User: The target is antibiotic biosynthesis monooxygenase from Bacillaceae: MIITTFRIAVPEENAVGFEQKFSNRSKLVDQAPGFISFKLLKTKTTAGLEYILLTEWESREDHENWVRSRAHSKIHEAKTHNPLPGGITEVFEIICN

The starting antibody Fv, numbered sequentially along each chain, is: VH: EVQLQQSGPELVKPGASVKMSCKASGYSITDGAMHWVKQKPGQGLEWIGYIKPKVDTIKYNEKFKGKATLTSDKSSSTAYMELSSLTSEDSAVYYCARGSSLNYWGQGTLVTVSA VL: DIVMTQSPATLSVTPGDRVSLSCRASQSVINFVHWYRQKSHESPRLLIKYASTLASGIPSRFSGSGSGSDFTLSINSVEPEDVGVYYCQNIGIGPVTFGSGTKLEIK

This is the structural model for those sequences.
Amino acid sequence: MIITTFRIAVPEENAVGFEQKFSNRSKLVDQAPGFISFKLLKTKTTAGLEYILLTEWESREDHENWVRSRAHSKIHEAKTHNPLPGGITEVFEIICN
Amino acid sequence: EVQLQQSGPELVKPGASVKMSCKASGYSITDGAMHWVKQKPGQGLEWIGYIKPKVDTIKYNEKFKGKATLTSDKSSSTAYMELSSLTSEDSAVYYCARGSSLNYWGQGTLVTVSA
Amino acid sequence: DIVMTQSPATLSVTPGDRVSLSCRASQSVINFVHWYRQKSHESPRLLIKYASTLASGIPSRFSGSGSGSDFTLSINSVEPEDVGVYYCQNIGIGPVTFGSGTKLEIK
């Protein structure tokens, strides 16, 4: 099992809208093969407000195939959409629980 | 070792309901989806649905909406399927299977619907 | 619903033969296809995941290929233990669907 994180800075004036985006979040990732769970984490740093989208997967392969399928779907879907601007994705192996 | 142990065979009358179990050992059912699959004798595999207990998500094949009900008990690491309004068309082996690639399967529960 | 069409329905072979089993999806499923073998009176066993990745503990004589809507399971040199019914499975965002199966028999 693995943990993936997507870390992104969000201006405080946008925080409510950003959090509401995930309160009834899309079922797309929840339906993905290998998806286990999702958490939205928030913290304040000296540089501002930061969020982490923390996702648990059965395997690295399941996460990689989900990413690949999302890239493919964007090619075939409508061109106008609001993707999350620049953030950092990291992948972690779970060593202990 | 990871194992899925299903409840024993059921002989039931038409119109009745049956509830079968699938107990996970060696891991928790909160670690992914539990799928249910039907196989009539000598026939192929038919997907019923899945339950993802950690995020309270259930998805059914439309053919089985109203026929099958999926539940789970996280504390006992057990998934359940109830079949209602049984007919002879429901006579089959029912499997639970887990993982994104269905890499773990229970031994199956035989349901026989007989007048 | 995505229909998975398998061919042939039955394949009779001699041990050592090289065989190919076909699976066609009614729509593109990218690479979201798994392959299983079910021996008589047993639960299905995963052979190939995501069209081409060999599952753990599966002999290297098994391989998978294809993408989009056309997929192939290959057995380089059939052994007697390979007798059974082979299913392909769509695992995409839509409902999970299985093919009708290909029965592999030894002559």

Model: All structures and outcomes here are model predictions, untested by experiment.

User: With heavy-chain S100Y and light-chain K49Y, would the binder hold the target more firmly?

Model: No, it is predicted to hold less firmly. Neither this variant nor the starting design can be placed reliably on the target, so contacts cannot explain the decline. Both mutations are discarded.

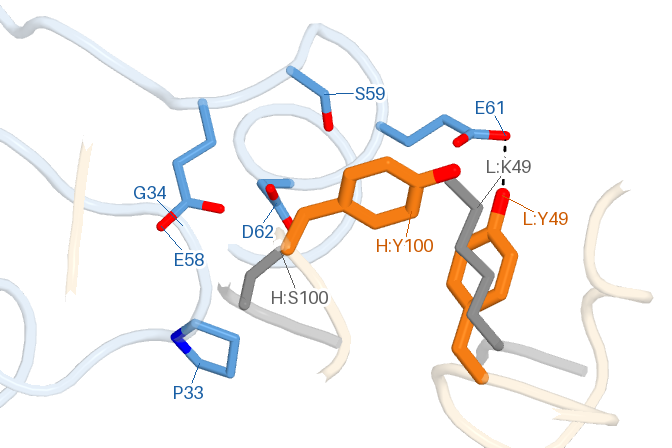
Heavy-chain S100Y and light-chain K49Y near target P33, E58, E61 and D62, with old side chains gray, new ones orange and target residues blue. In every panel, a dashed line is a polar contact in that particular model; a bond that most other predictions lack is treated as absent in the text.

User: I'm tempted to drop light-chain F32Y. Would I miss a better binder?

Model: Yes, predicted binding improves. The complex, previously uncertain, now has this CDR-L1 tyrosine resting against target P33 and S69 and hydrogen bonding to S69. The added hydroxyl may help settle the pose. This variant becomes the parent sequence, the base for further mutations.

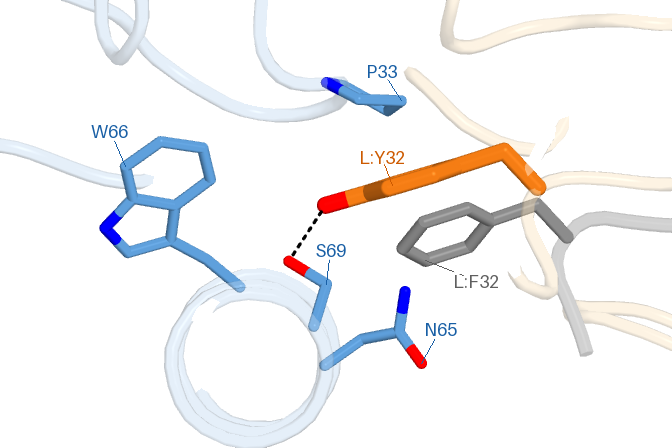
Light-chain F32Y beside target P33, N65, W66 and S69.

User: Does light-chain N31F make this a weaker binder?

Model: It is predicted to be stronger, in fact. The CDR-L1 asparagine hydrogen bonds to target N65, whereas phenylalanine lies across N65, R68 and S69. Covering more of that helix probably outweighs the lost bond. The parent sequence gains N31F.

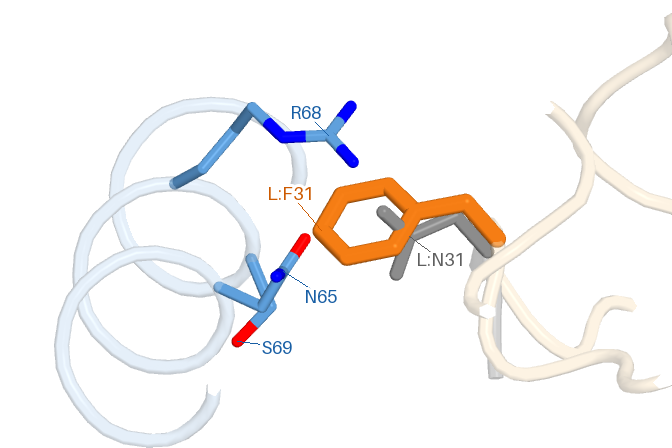
Light-chain N31F beside target N65, R68 and S69.

User: Would heavy-chain D31W with light-chain Y50K give a firmer hold?

Model: No, the modelled hold loosens, and neither is kept. In CDR-H1, tryptophan meets target M1 as aspartate does. In CDR-L2, lysine forms a salt bridge with target E61 but gives up tyrosine's contact with N65 and hydrogen bond to D62.

Elsewhere, heavy-chain K52 gains hydrogen bonds to the target backbone at D30 and A32, and heavy-chain K54 shifts from target I36 to S37. Heavy-chain A33 loses its backbone bond to target E58, and light-chain F31 leaves target R68. Either mutation could be responsible.

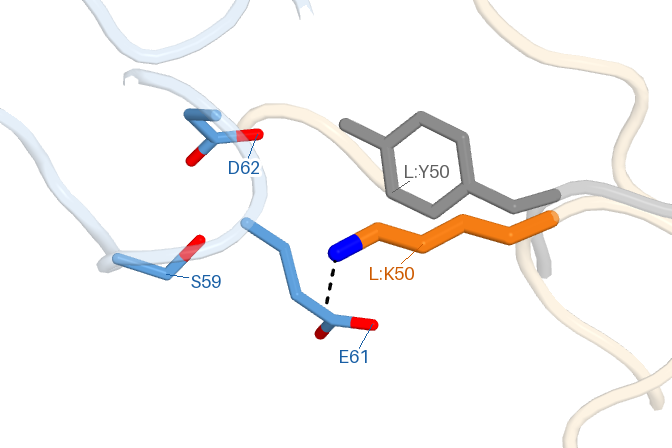
Light-chain Y50K near target S59, E61 and D62, with the old binder overlaid on the new pose.

User: Would skipping light-chain F31M with T53N mean missing an improvement?

Model: No, drop the pair; predicted binding declines. Methionine retains target R68 and S69 but loses N65. In CDR-L2, asparagine hydrogen bonds to target E61, which threonine only grazes. Losing the ring may cost more than that bond returns, though the effects are not separated.

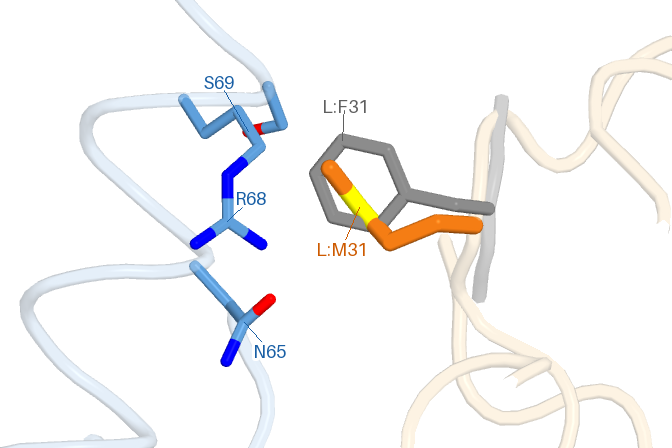
Light-chain F31M beside target N65, R68 and S69.

User: Do heavy-chain D31S and light-chain I93L weaken binding?

Model: No, computed binding strengthens, and both enter the parent sequence. Aspartate sits against target M1, while serine only brushes M1, I36 and E58. In this comparison, neither residue at light-chain 93, in CDR-L3, makes a lasting contact. Removing a negative charge near target E58 might help, but the contacts give no clear explanation, and neither mutation can take sole credit.

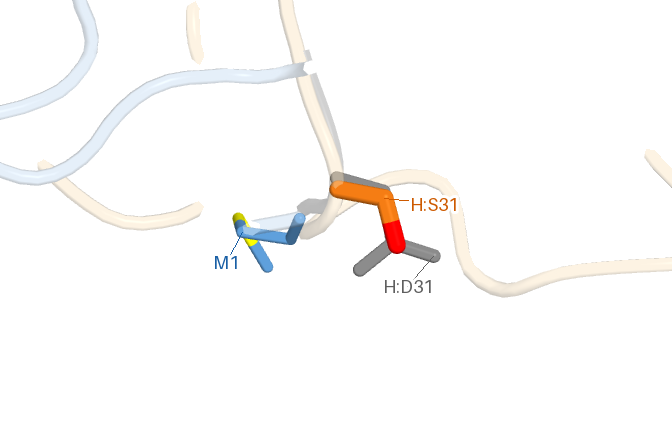
Heavy-chain D31S beside target M1.

User: Would the binder grip more firmly with heavy-chain G32L?

Model: No, about as firmly as before, by prediction. This CDR-H1 glycine skims target I36 and E58, and leucine rests against E58. The closer contact brings no evident benefit, so glycine stays.

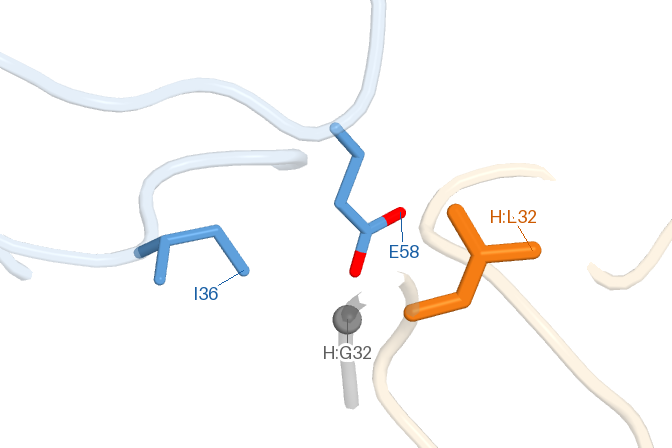
Heavy-chain G32L beside target I36 and E58.

User: If I leave out light-chain F31R, do I lose a better binder?

Model: No, leave it out; binding is expected to fall. Phenylalanine spans target N65, R68 and S69. Arginine hydrogen bonds to N65 and still contacts R68, but brings two positive charges together. Repulsion and loss of the ring's broad contact are plausible causes.

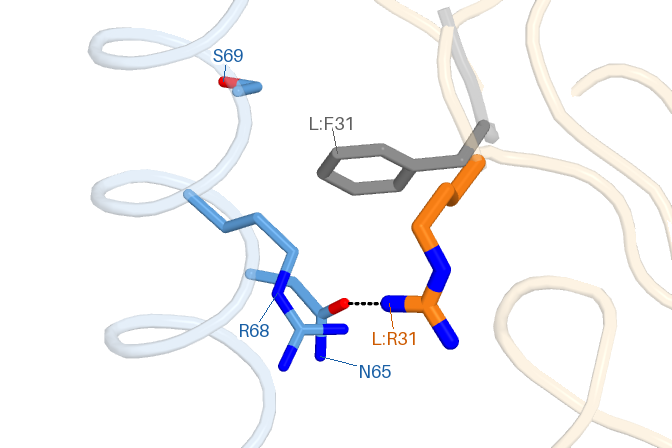
Light-chain F31R beside target N65, R68 and S69.

User: Can you tell me whether heavy-chain Y50N weakens the binder?

Model: It is predicted to be equivalent. This CDR-H2 tyrosine scarcely reaches target D30, and asparagine makes no stable contact, so there seems little to lose. The parent sequence is unchanged.

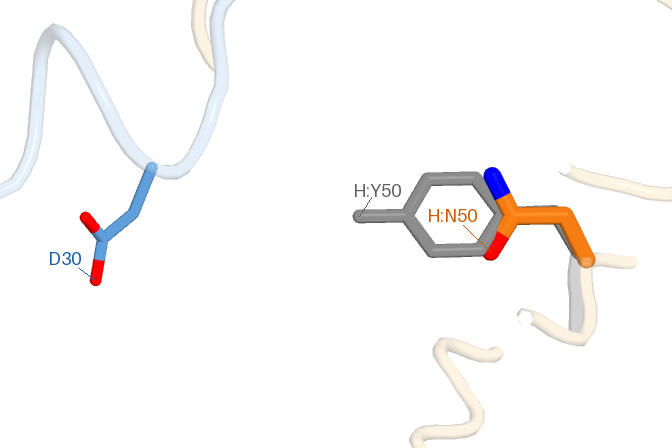
Heavy-chain Y50N near target D30.

User: Would heavy-chain Y50L hold on more tightly?

Model: No, the modelled hold is about the same, and tyrosine stays. Leucine also loses the faint contact with target D30, suggesting that this contact contributes little.

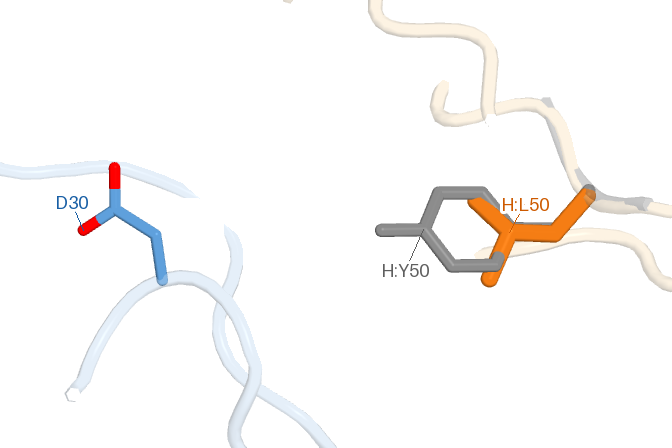
Heavy-chain Y50L near target D30.

User: I'm inclined to drop light-chain Y50N. Would I be overlooking a gain?

Model: No, drop it; predicted affinity falls. This tyrosine lies against target E61 and N65 and hydrogen bonds to D62. Asparagine only grazes E61 and N65, and is probably too short to replace either the ring or its hydroxyl.

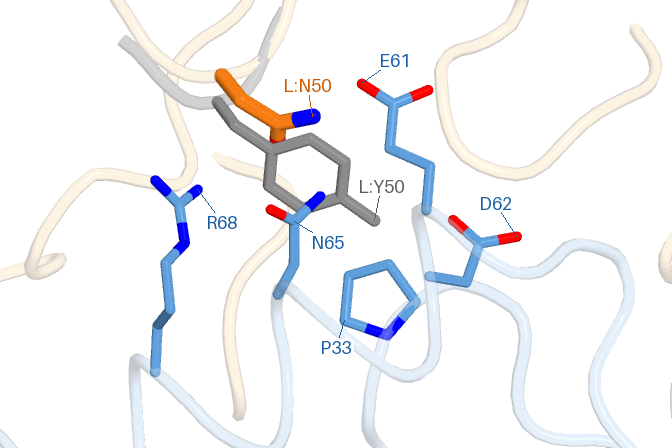
Light-chain Y50N near target E61, D62 and N65.

User: Is the binder weaker with heavy-chain G32A and light-chain P95N?

Model: No, it is predicted to be stronger, and both join the parent sequence. Alanine settles against target E58, which glycine only skims. Neither residue at light-chain 95, in CDR-L3, steadily touches the target. Leucine at heavy-chain 32 also reaches E58 without benefit, so that contact alone is an incomplete explanation. Replacing glycine and proline could alter loop shape or flexibility, but their contributions are unresolved.

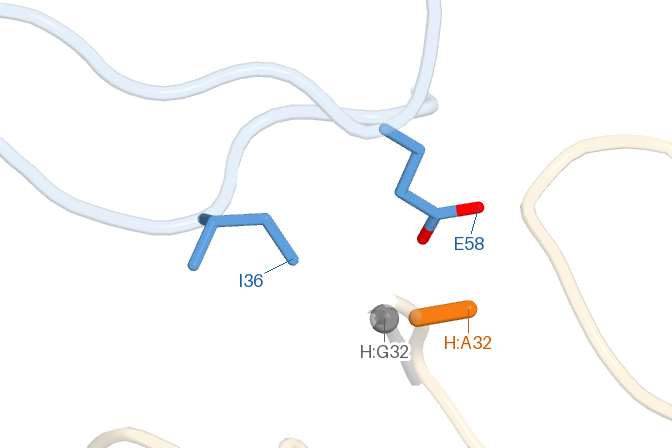
Heavy-chain G32A beside target I36 and E58.

User: Would light-chain G92L tighten the hold?

Model: No, computed binding is much as before, so glycine stays. This CDR-L3 position loses a slight contact with target Q31, while light-chain Y32 gains a hydrogen bond to the backbone of target N65, with no apparent net benefit.

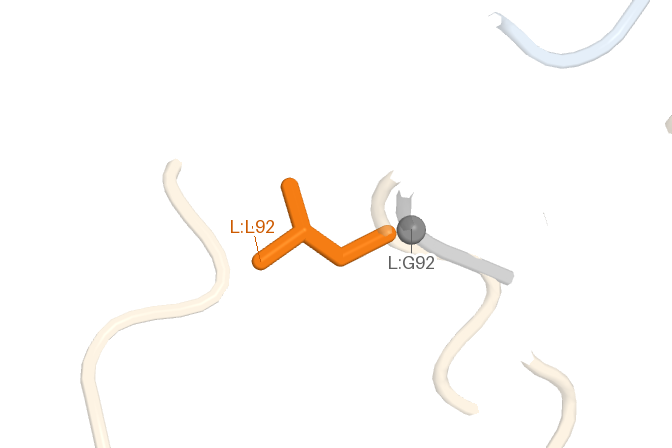
Light-chain G92L, with no target residue close enough to draw.

User: Would discarding heavy-chain G99S with light-chain Y50L cost me a better binder?

Model: No, discard them; predicted binding drops sharply. In CDR-H3, serine brushes target E58 just as glycine does. Leucine keeps target N65 but loses tyrosine's contact with E61 and bond to D62, and light-chain K49 no longer rests against E61. Those losses point toward Y50L, although G99S may contribute.

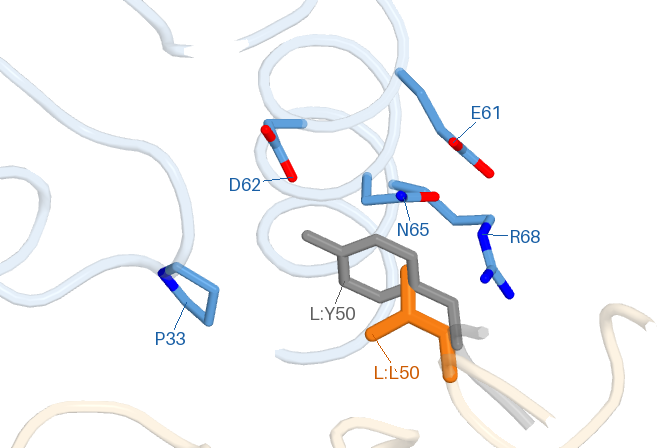
Light-chain Y50L near target E61, D62 and N65.

User: Does heavy-chain I58T make binding weaker?

Model: No, just equivalent in the predictions. Neither side chain at this CDR-H2 position maintains contact with the target, and the parent sequence keeps isoleucine.

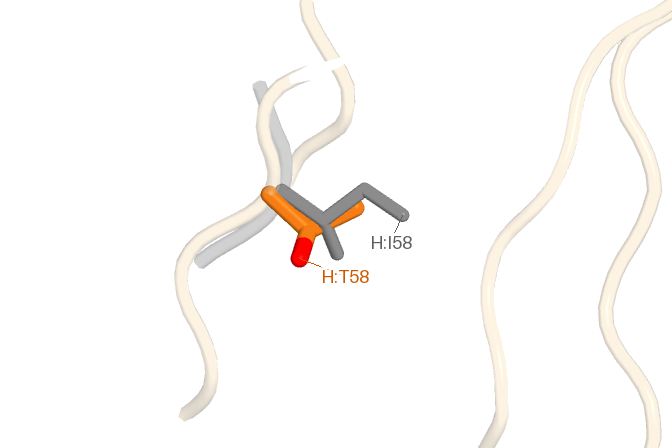
Heavy-chain I58T, with no target residue near enough to show.

User: Would the hold be firmer with light-chain G94S?

Model: No, it is expected to be about the same. Serine loses this CDR-L3 glycine's marginal contact with target Q31, and heavy-chain S31 stops resting against target M1. Neither contact appears decisive, and the mutation is not kept.

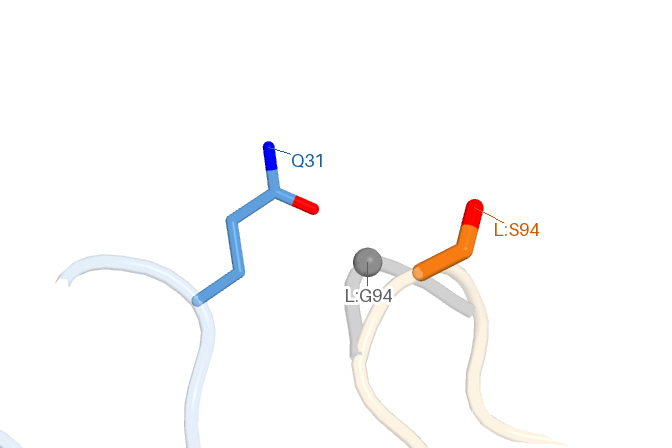
Light-chain G94S near target Q31.

User: Which design comes out best overall?

Model: It carries heavy-chain D31S and G32A with light-chain N31F, F32Y, I93L and P95N: VH: EVQLQQSGPELVKPGASVKMSCKASGYSITSAAMHWVKQKPGQGLEWIGYIKPKVDTIKYNEKFKGKATLTSDKSSSTAYMELSSLTSEDSAVYYCARGSSLNYWGQGTLVTVSA VL: DIVMTQSPATLSVTPGDRVSLSCRASQSVIFYVHWYRQKSHESPRLLIKYASTLASGIPSRFSGSGSGSDFTLSINSVEPEDVGVYYCQNIGLGNVTFGSGTKLEIK

It is predicted to bind far better than the starting design, with moderate confidence in the modelled interface.

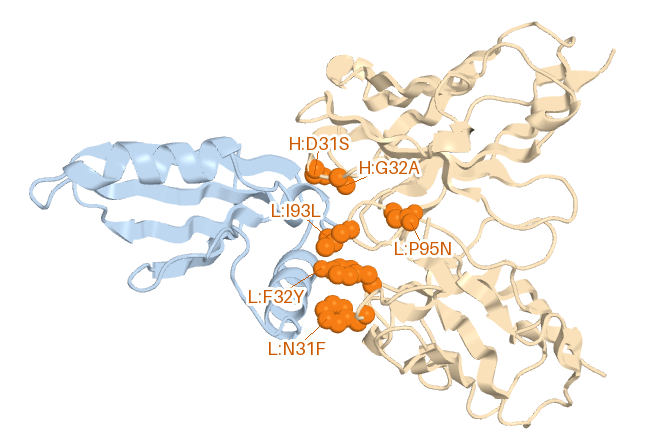
The whole final complex, with the target pale blue, the binder pale orange and side chains that differ from the start as orange spheres.

User: What does this target want from a binder?

Model: The predictions favor three light-chain aromatics against the target's helical surface: F31 across N65, R68 and S69; Y32 against P33, with a hydrogen bond to S69; and Y50 against E61 and N65, with a hydrogen bond to D62. In the final model, light-chain I30 also meets target H72, light-chain I91 meets P33, and light-chain L93 nestles among target L28, Q31, A32 and W66, although that contact is not steady when leucine first appears.

Polar contacts surround these. Light-chain K49 and heavy-chain K54 form salt bridges with target E61 and E56, respectively. The backbones of heavy-chain A33 and S100 hydrogen bond to target E58, S100 also bonds to target D62, and heavy-chain K52 bonds to the backbone of target F35. Small residues at heavy-chain 31 and 32 are favored, though only as parts of paired mutations.

The predictions argue against replacing light-chain Y50 or F31, including placing arginine beside target R68. They show little to gain from the substitutions tried at heavy-chain 50 and 58 or light-chain 92 and 94.